User: How does this starting minibinder sit on its target, an HTH hxlR-type domain-containing protein?

Target: MDCQEPCPRYERAMGILGKKWTCIMLRCLMEQPRRFSDISSYVSGLSDRLLSQRLQELEEAGIVERQVYAQRPVVVEYSLTEKGQALRQVVSAIQVWADDWESMDVSPLTAQAATA

Starting binder: PDFEDYLAEELPEELRELAESNEEFRNYFDYYLVEGYRYLDSLEEETEEIIREAVRKMVSLLREVYDEINQ

A model of the two together, with the target as the first chain:
């Protein structure tokens, strides 16, 4: 890897994976297909409009597949393609690093003291 | 204001409440919401009038489903 110049493939990968919500969305999809509202509930702080845009970008990248079930009612599910499933190692590595180095804000031990 | 702002303004409370409590209605809500976003994102220009019309269309479709479910 040439550390002095970015690799175009790596840059394209980061254009997809480097957005704040993308890897969180992928984590949500790793175990099973999900409905739009399920993903929306999992990724707090991401607006539904932006979620729709990110999902469409991942579909165009061949990472996510949108499946429409023709039944009553209509059900639309999102799932990872084979290409998307290959990102499991990347997503898992992020989680391992976060577990080791990021704050445990949901723990009583990491709860901030009341301040001014 | 964006699509979500107009939707909050235009969506009757009974439709919002049904989407929170009824799985069938929530599926339609999700479907029309995403279709609405995809429509707006396909346009080169997103004016206030276009957003309002898209919201009104979504609410109209949801009202039809609401009436069918509650009939």
């Amino acid at each position: 890897m040439d550390c002095q110049e970015p690799c175009p493939r790596y840059e394209r990968a980061m254009g997809i994976l480097g957005k704040k919500w993308t890897c969180i969305m992928l984590r949500c999809l790793m175990e099973q297909p999900r409905r739009f509202s399920d993903i929306s509930s999992y990724v707090s702080g991401l607006s539904d409009r932006l979620l729709s845009q990110r999902l469409q970008e991942l579909e165009e990248a061949g990472i996510v597949e949108r499946q429409v079930y023709a039944q009553r009612p209509v059900v639309v599910e999102y799932s990872l393609t084979e290409k998307g499933q290959a990102l499991r190692q990347v997503v898992s590595a992020i989680q391992v690093w976060a577990d080791d180095w990021e704050s445990m804000d949901v723990s009583p031990l990491t709860a901030q003291a009341a301040t001014a | 204001p964006d699509f979500e702002d107009y939707l909050a303004e235009e969506l009757p409370e009974e439709l919002r409440e049904l989407a929170e409590s009824n799985e069938e209605f929530r599926n339609y809500f999700d479907y029309y919401l995403v279709e609405g976003y995809r429509y707006l994102d396909s346009l080169e220009e997103e004016t206030e009038e276009i957003i309002r019309e898209a919201v009104r269309k979504m609410v109209s479709l949801l009202r039809e489903v609401y009436d069918e479910i509650n009939q």

Model: Mostly through its third helix. Binder Y28 and Y31 lie against the target's P73 to V76 stretch, V34 meets target F36, and Y37 covers target D48, R49 and S52. Salt bridges surround them, including binder E35 to target R66, R38 to target E59, and both D41 and E46 to target R49. All structures and binding outcomes here are computed predictions, not experimental measurements. Each trial is compared with the parent sequence, the best design so far.

User: Binder Y37 rests on target D48, R49 and S52. What's the verdict on Y37D?

Model: Unfavourable, with much weaker predicted binding. No reliable bound arrangement emerges. Aspartate is probably too short to cover this helical surface as tyrosine does, and it would bring negative charge close to target D48.

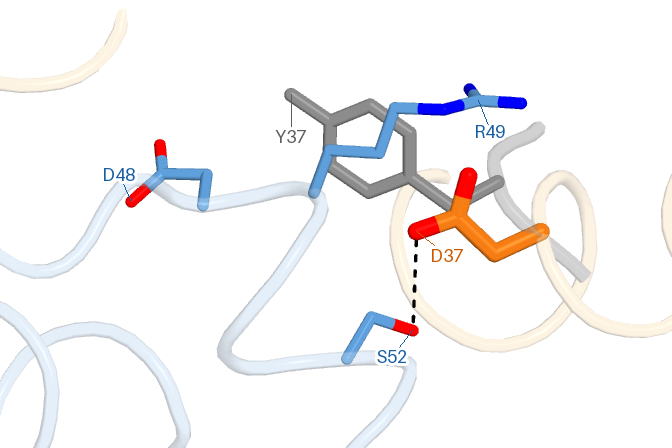
Y37D beside target D48, R49 and S52, with the old side chain gray, the new one orange and target residues blue. Only one of the repeated predictions is pictured each time, with dashes for its possible hydrogen bonds; the text follows the consensus of the predictions, so the two can differ.

User: Binder L33, in helix 3, leans on target D48. Report the expected binding outcome of L33R relative to the parent sequence.

Model: Likely improved. Arginine still lies against D48 and adds a salt bridge, which plausibly suits an acidic neighbour better than leucine's hydrocarbon does. Elsewhere, binder Y31 reaches target V68 and binder R26 moves away from the similarly charged target R35, while binder D30 loses some contact. L33R is carried forward.

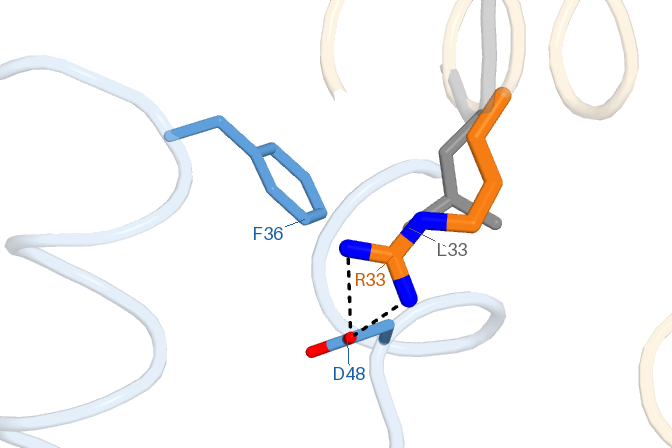
L33R with target F36 and D48.

User: Binder N27, in the same helix, hydrogen-bonds to target R35. Does N27F leave binding intact?

Model: Yes, and it is predicted to improve it. Phenylalanine settles against target R35, P73 and V75, although the hydrogen bond goes, as does binder E23's salt bridge to R35. Those polar links may be worth less than the added packing, though that doesn't mean a ring is required. N27F joins L33R in the parent sequence.

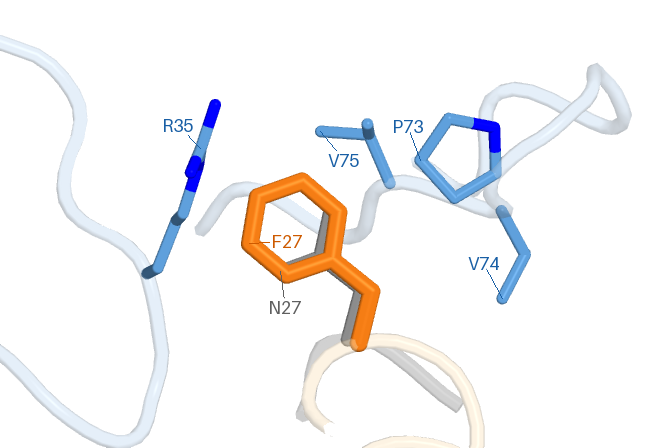
N27F with target R35, P73, V74 and V75.

User: Binder L18, in helix 2, has no lasting contact with the target. Does L18F disrupt association?

Model: Yes, modelled association is severely disrupted. Phenylalanine doesn't engage the target either, but binder E24, R33 and R38 lose their packing against target P73, D48 and Q56, respectively. The larger side chain may crowd the binder's own fold and shift the binding helix.

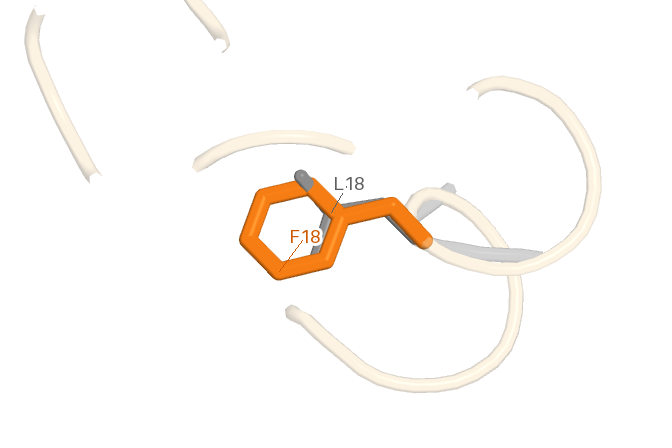
L18F, with the old binder laid onto the new pose and no target residue near enough to draw.

User: Binder D30, in helix 3, now only grazes target S37. Quick question: does D30V make the binder bind better?

Model: No, it is expected to bind far worse, and it can't be placed on the target with confidence. Such a light contact doesn't explain so large a loss. Valine's branched side chain is a poor helix former, which might contribute.

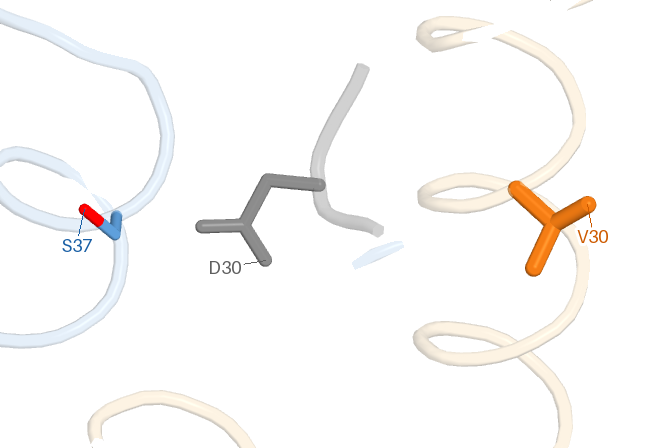
D30V near target S37, with the variant laid onto the earlier design's pose.

User: In helix 3, F27 touches target R35, P73 and V75, V34 touches target F36, and D41 bonds with target R49 and Q53. What's the verdict on F27Y/V34L/D41Y?

Model: Unfavourable, with far weaker computed binding. Y27 hydrogen-bonds to target R35 and meets P73 and V74, while L34 stays on target F36. Y41 lies along target Q53, Q56, E57 and E60, hydrogen-bonding to E60, but the R49 salt bridge is gone. Binder E24 also comes off target P73. Losing the charge pair may outweigh the new packing, though no single swap can be blamed.

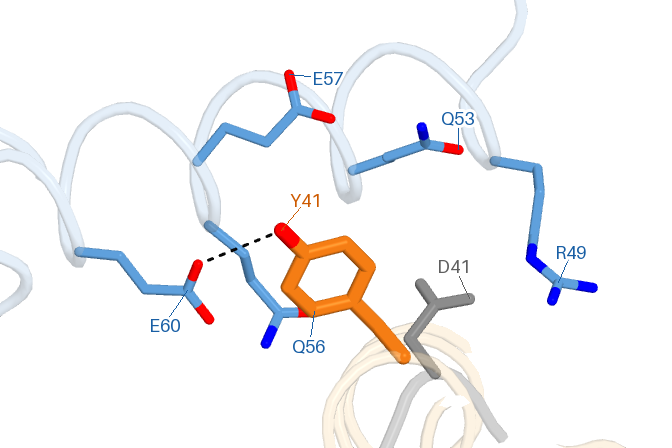
D41Y with target R49, Q53, Q56, E57 and E60.

User: Binder V34 sits mid-helix against target F36. Report the expected outcome of V34G.

Model: Likely greatly impaired relative to the parent sequence, with no dependable complex. Glycine removes the nonpolar side chain that meets the aromatic ring and also makes helices more flexible. Either effect could be responsible.

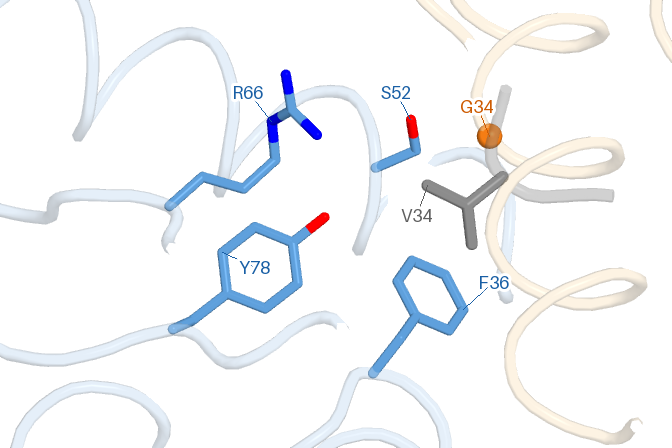
V34G with target F36, S52, R66 and Y78.

User: Back to binder Y37, which spans target D48, R49 and S52. Does Y37I leave binding intact?

Model: No, it is predicted to impair binding badly, leaving the binder's position uncertain. With both aspartate and isoleucine faring poorly, charge alone seems an insufficient explanation. Tyrosine's reach and shape probably matter, and perhaps its hydroxyl too.

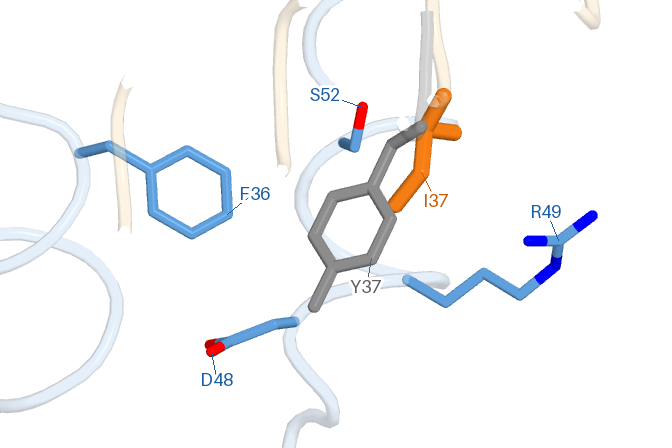
Y37I with target F36, D48, R49 and S52.

User: Binder E35, in helix 3, pairs with target R66. Binder L43, in a loop, and K57, in helix 4, make no consistent target contact. Does E35Q/L43H/K57E disrupt association?

Model: Yes, predicted association is heavily disrupted, and no trustworthy contacts can be read. Neutral glutamine can't keep the salt bridge to R66, which is one plausible cause. The other swaps might instead disturb the binder itself, and this trial can't separate them.

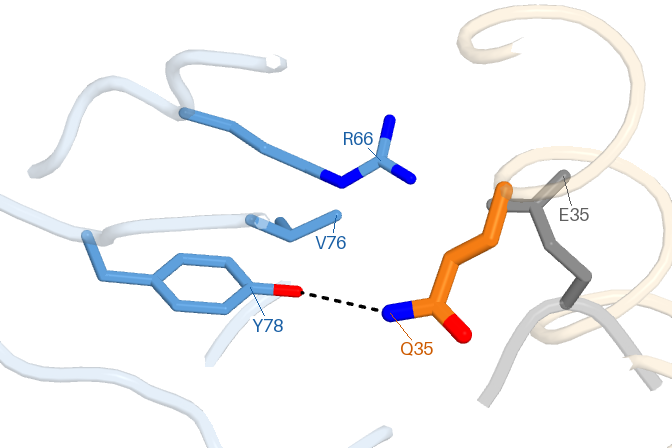
E35Q with target R66, V76 and Y78.

User: Binder E46 reaches from a loop to form a salt bridge with target R49. Does E46D make it bind better?

Model: No, modelled binding is far worse, with no convincing docked arrangement. Aspartate keeps the charge but is one carbon shorter, so reach may be critical here. It could also change the shape the loop prefers.

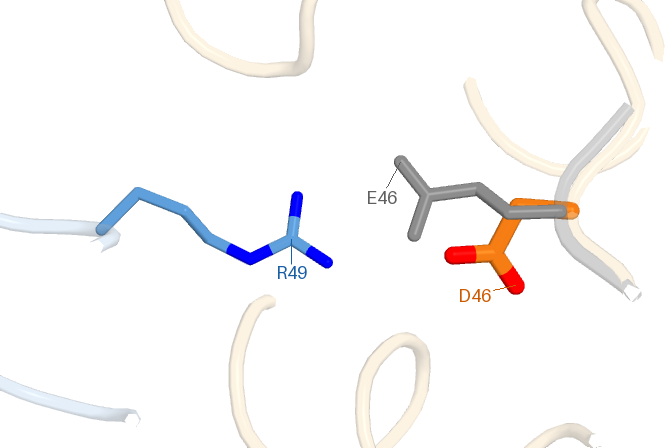
E46D near target R49, with the variant laid onto the earlier design's pose.

User: Binder E24, early in helix 3, pairs with target R72 and touches P73. Y37 covers target D48, R49 and S52, and D41 bonds with target R49 and Q53. What's the verdict on E24Y/Y37R/D41M?

Model: Unfavourable: predicted binding falls sharply, and the complex is unresolved. The swaps remove acidic partners of target R72 and R49 while putting a positive charge near R49. Any of these changes could hurt on such an arginine-rich surface.

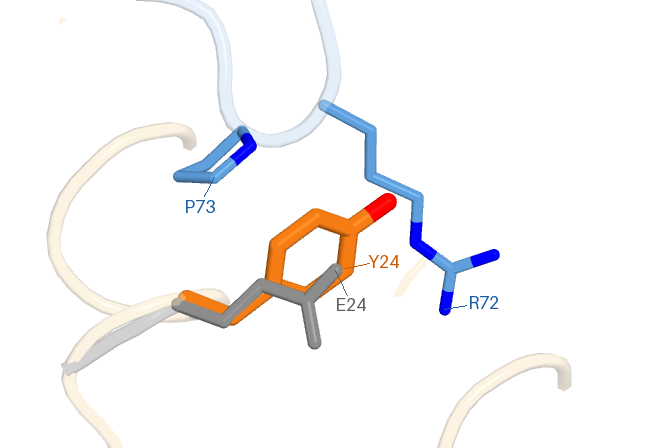
E24Y near target R72 and P73, with the variant laid onto the earlier design's pose.

User: Binder Y31, in helix 3, nestles against target V74 and V76. Report the expected outcome of Y31I.

Model: Likely much impaired relative to the parent sequence. The binder finds no well-defined seat. Isoleucine is hydrophobic, but it probably can't spread across these valines as a long, flat aromatic side chain does.

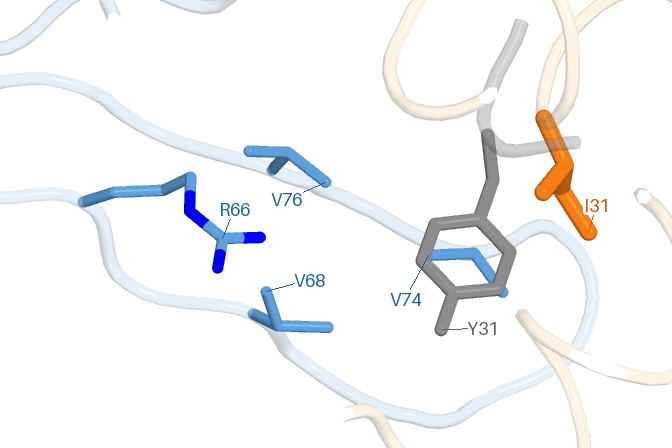
Y31I with target R66, V68, V74 and V76.

User: Binder F3, in helix 1, brushes target R49. R33 pairs with target D48, and Y37 rests on target D48, R49 and S52. Does F3V/R33Y/Y37F leave binding intact?

Model: No, computed binding is greatly impaired. V3 still skims R49, and F37 keeps tyrosine's packing partners. Y33 meets target F36 and D48, replacing the salt bridge with a hydrogen bond. Binder D2 gains a salt bridge to target R49, but binder E4 approaches the likewise negative D48, and binder E24 and R38 lose some packing. Poorer charge matching around D48 may contribute, though the swaps aren't isolated.

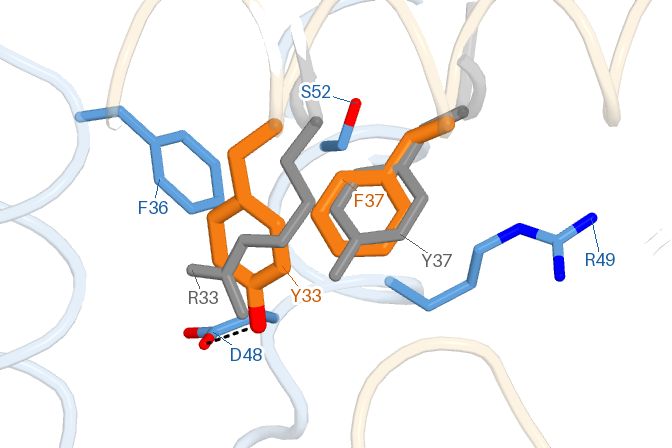
Y37F and R33Y with target F36, D48, R49 and S52.

User: Along helix 3, Y28 lies on target P73 and V74, Y31 lies on target V74 and V76, and R33 pairs with target D48. Does Y28F/Y31A/R33M disrupt association?

Model: Yes, association is expected to suffer greatly, and no credible bound structure appears. Alanine removes the ring at position 31 and methionine removes the charge at 33. Earlier single swaps suggest both losses matter, so Y28F can't be judged from this trial.

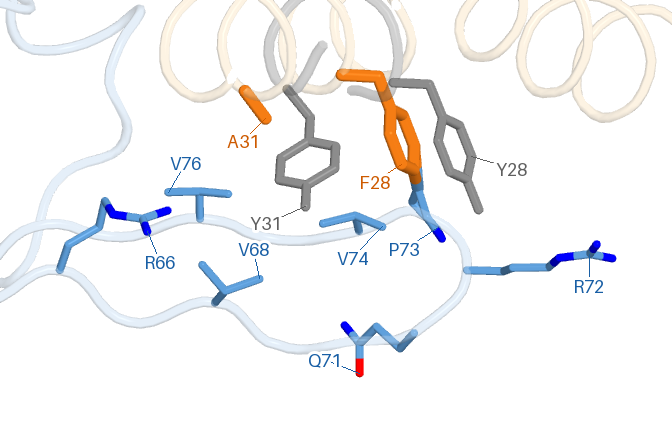
Y28F and Y31A with target R66, V68, Q71, R72, P73, V74 and V76.

User: Binder R38, in helix 3, forms a salt bridge with target E59 and lies against Q56 and the positively charged R66. Quick question: does R38Y improve binding?

Model: No, predicted binding is much worse, with the binder's placement left in doubt. Tyrosine would remove the repulsion with target R66, but the lost pairing with E59 probably matters more. A rigid ring may also fit poorly here.

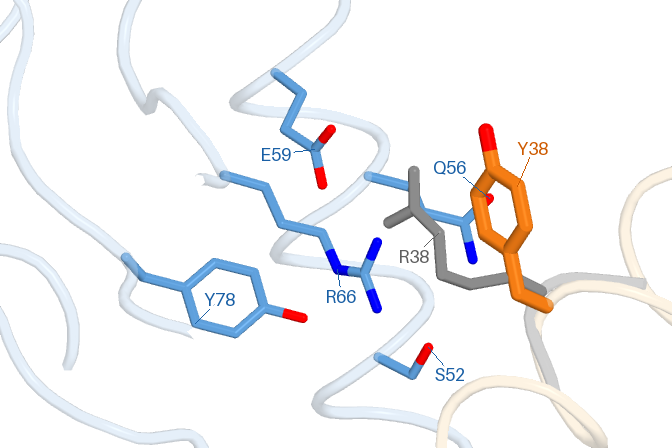
R38Y near target S52, Q56, E59, R66 and Y78, with the variant laid onto the earlier design's pose.

User: Binder F27 touches target R35, P73 and V75, while binder F29 and G36, also in helix 3, have no regular target partner. What's the verdict on F27S/F29Y/G36A?

Model: Favourable: predicted binding improves. S27 only brushes target P73 and V74, and neither Y29 nor A36 engages the target, so the contacts don't explain the gain. Alanine in place of glycine could steady the helix, but no swap can take the credit alone. All three are kept.

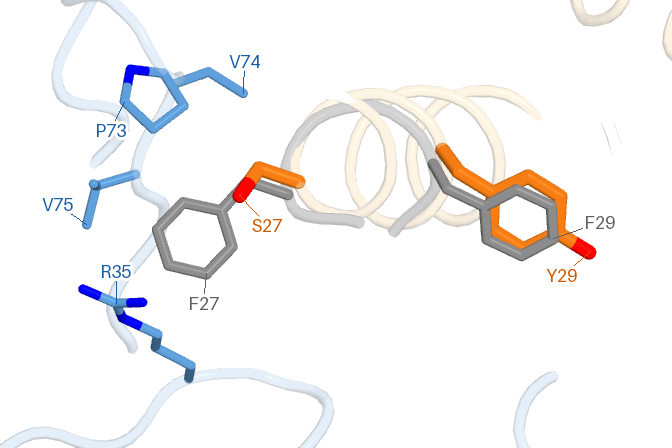
F27S and F29Y with target R35, P73, V74 and V75.

User: Which design comes out best overall?

Model: The one carrying N27S/F29Y/L33R/G36A, which is predicted to bind far better than the starting design.

Its sequence: PDFEDYLAEELPEELRELAESNEEFRSYYDYYRVEAYRYLDSLEEETEEIIREAVRKMVSLLREVYDEINQ

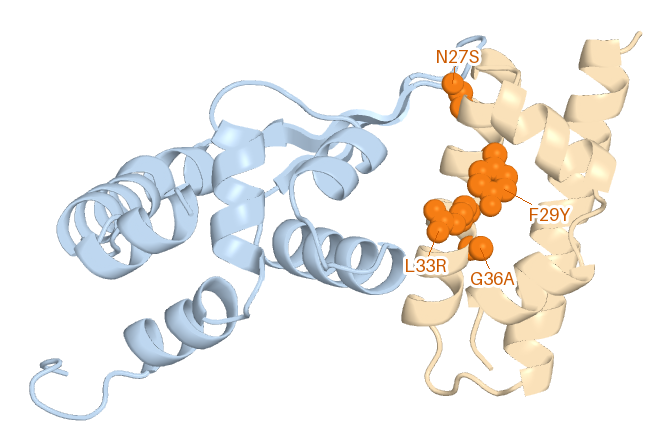
The whole final complex, with the target pale blue, the binder pale orange and side chains that differ from the start as orange spheres.

User: So what does this target want from a binder?

Model: The predictions favour a helix that combines close packing with matched charges. Binder Y28 and Y31 provide aromatic cover for the target's nonpolar V68, P73, V74 and V76. A compact hydrophobic residue, V34, meets target F36, and Y37 spans target D48, R49 and S52.

Around them, the predictions favour arginines at binder positions 33 and 38, facing target D48 and E59. They also favour acidic residues facing the target's arginines: E24 for R72, E35 for R66, and D41 and E46 for R49. Single swaps support R33, R38 and E46, whereas E24, E35 and D41 change only in combinations. Binder position 27 can do without a ring, at least alongside Y29 and A36.

For predicted binding, avoid trading the binder's Y31 or Y37 for smaller side chains, stripping V34 to glycine, shortening E46 or removing the charge pairs. Be wary too of bulk at binder L18 and valine at D30, since positions with little or no target contact can still be costly to change.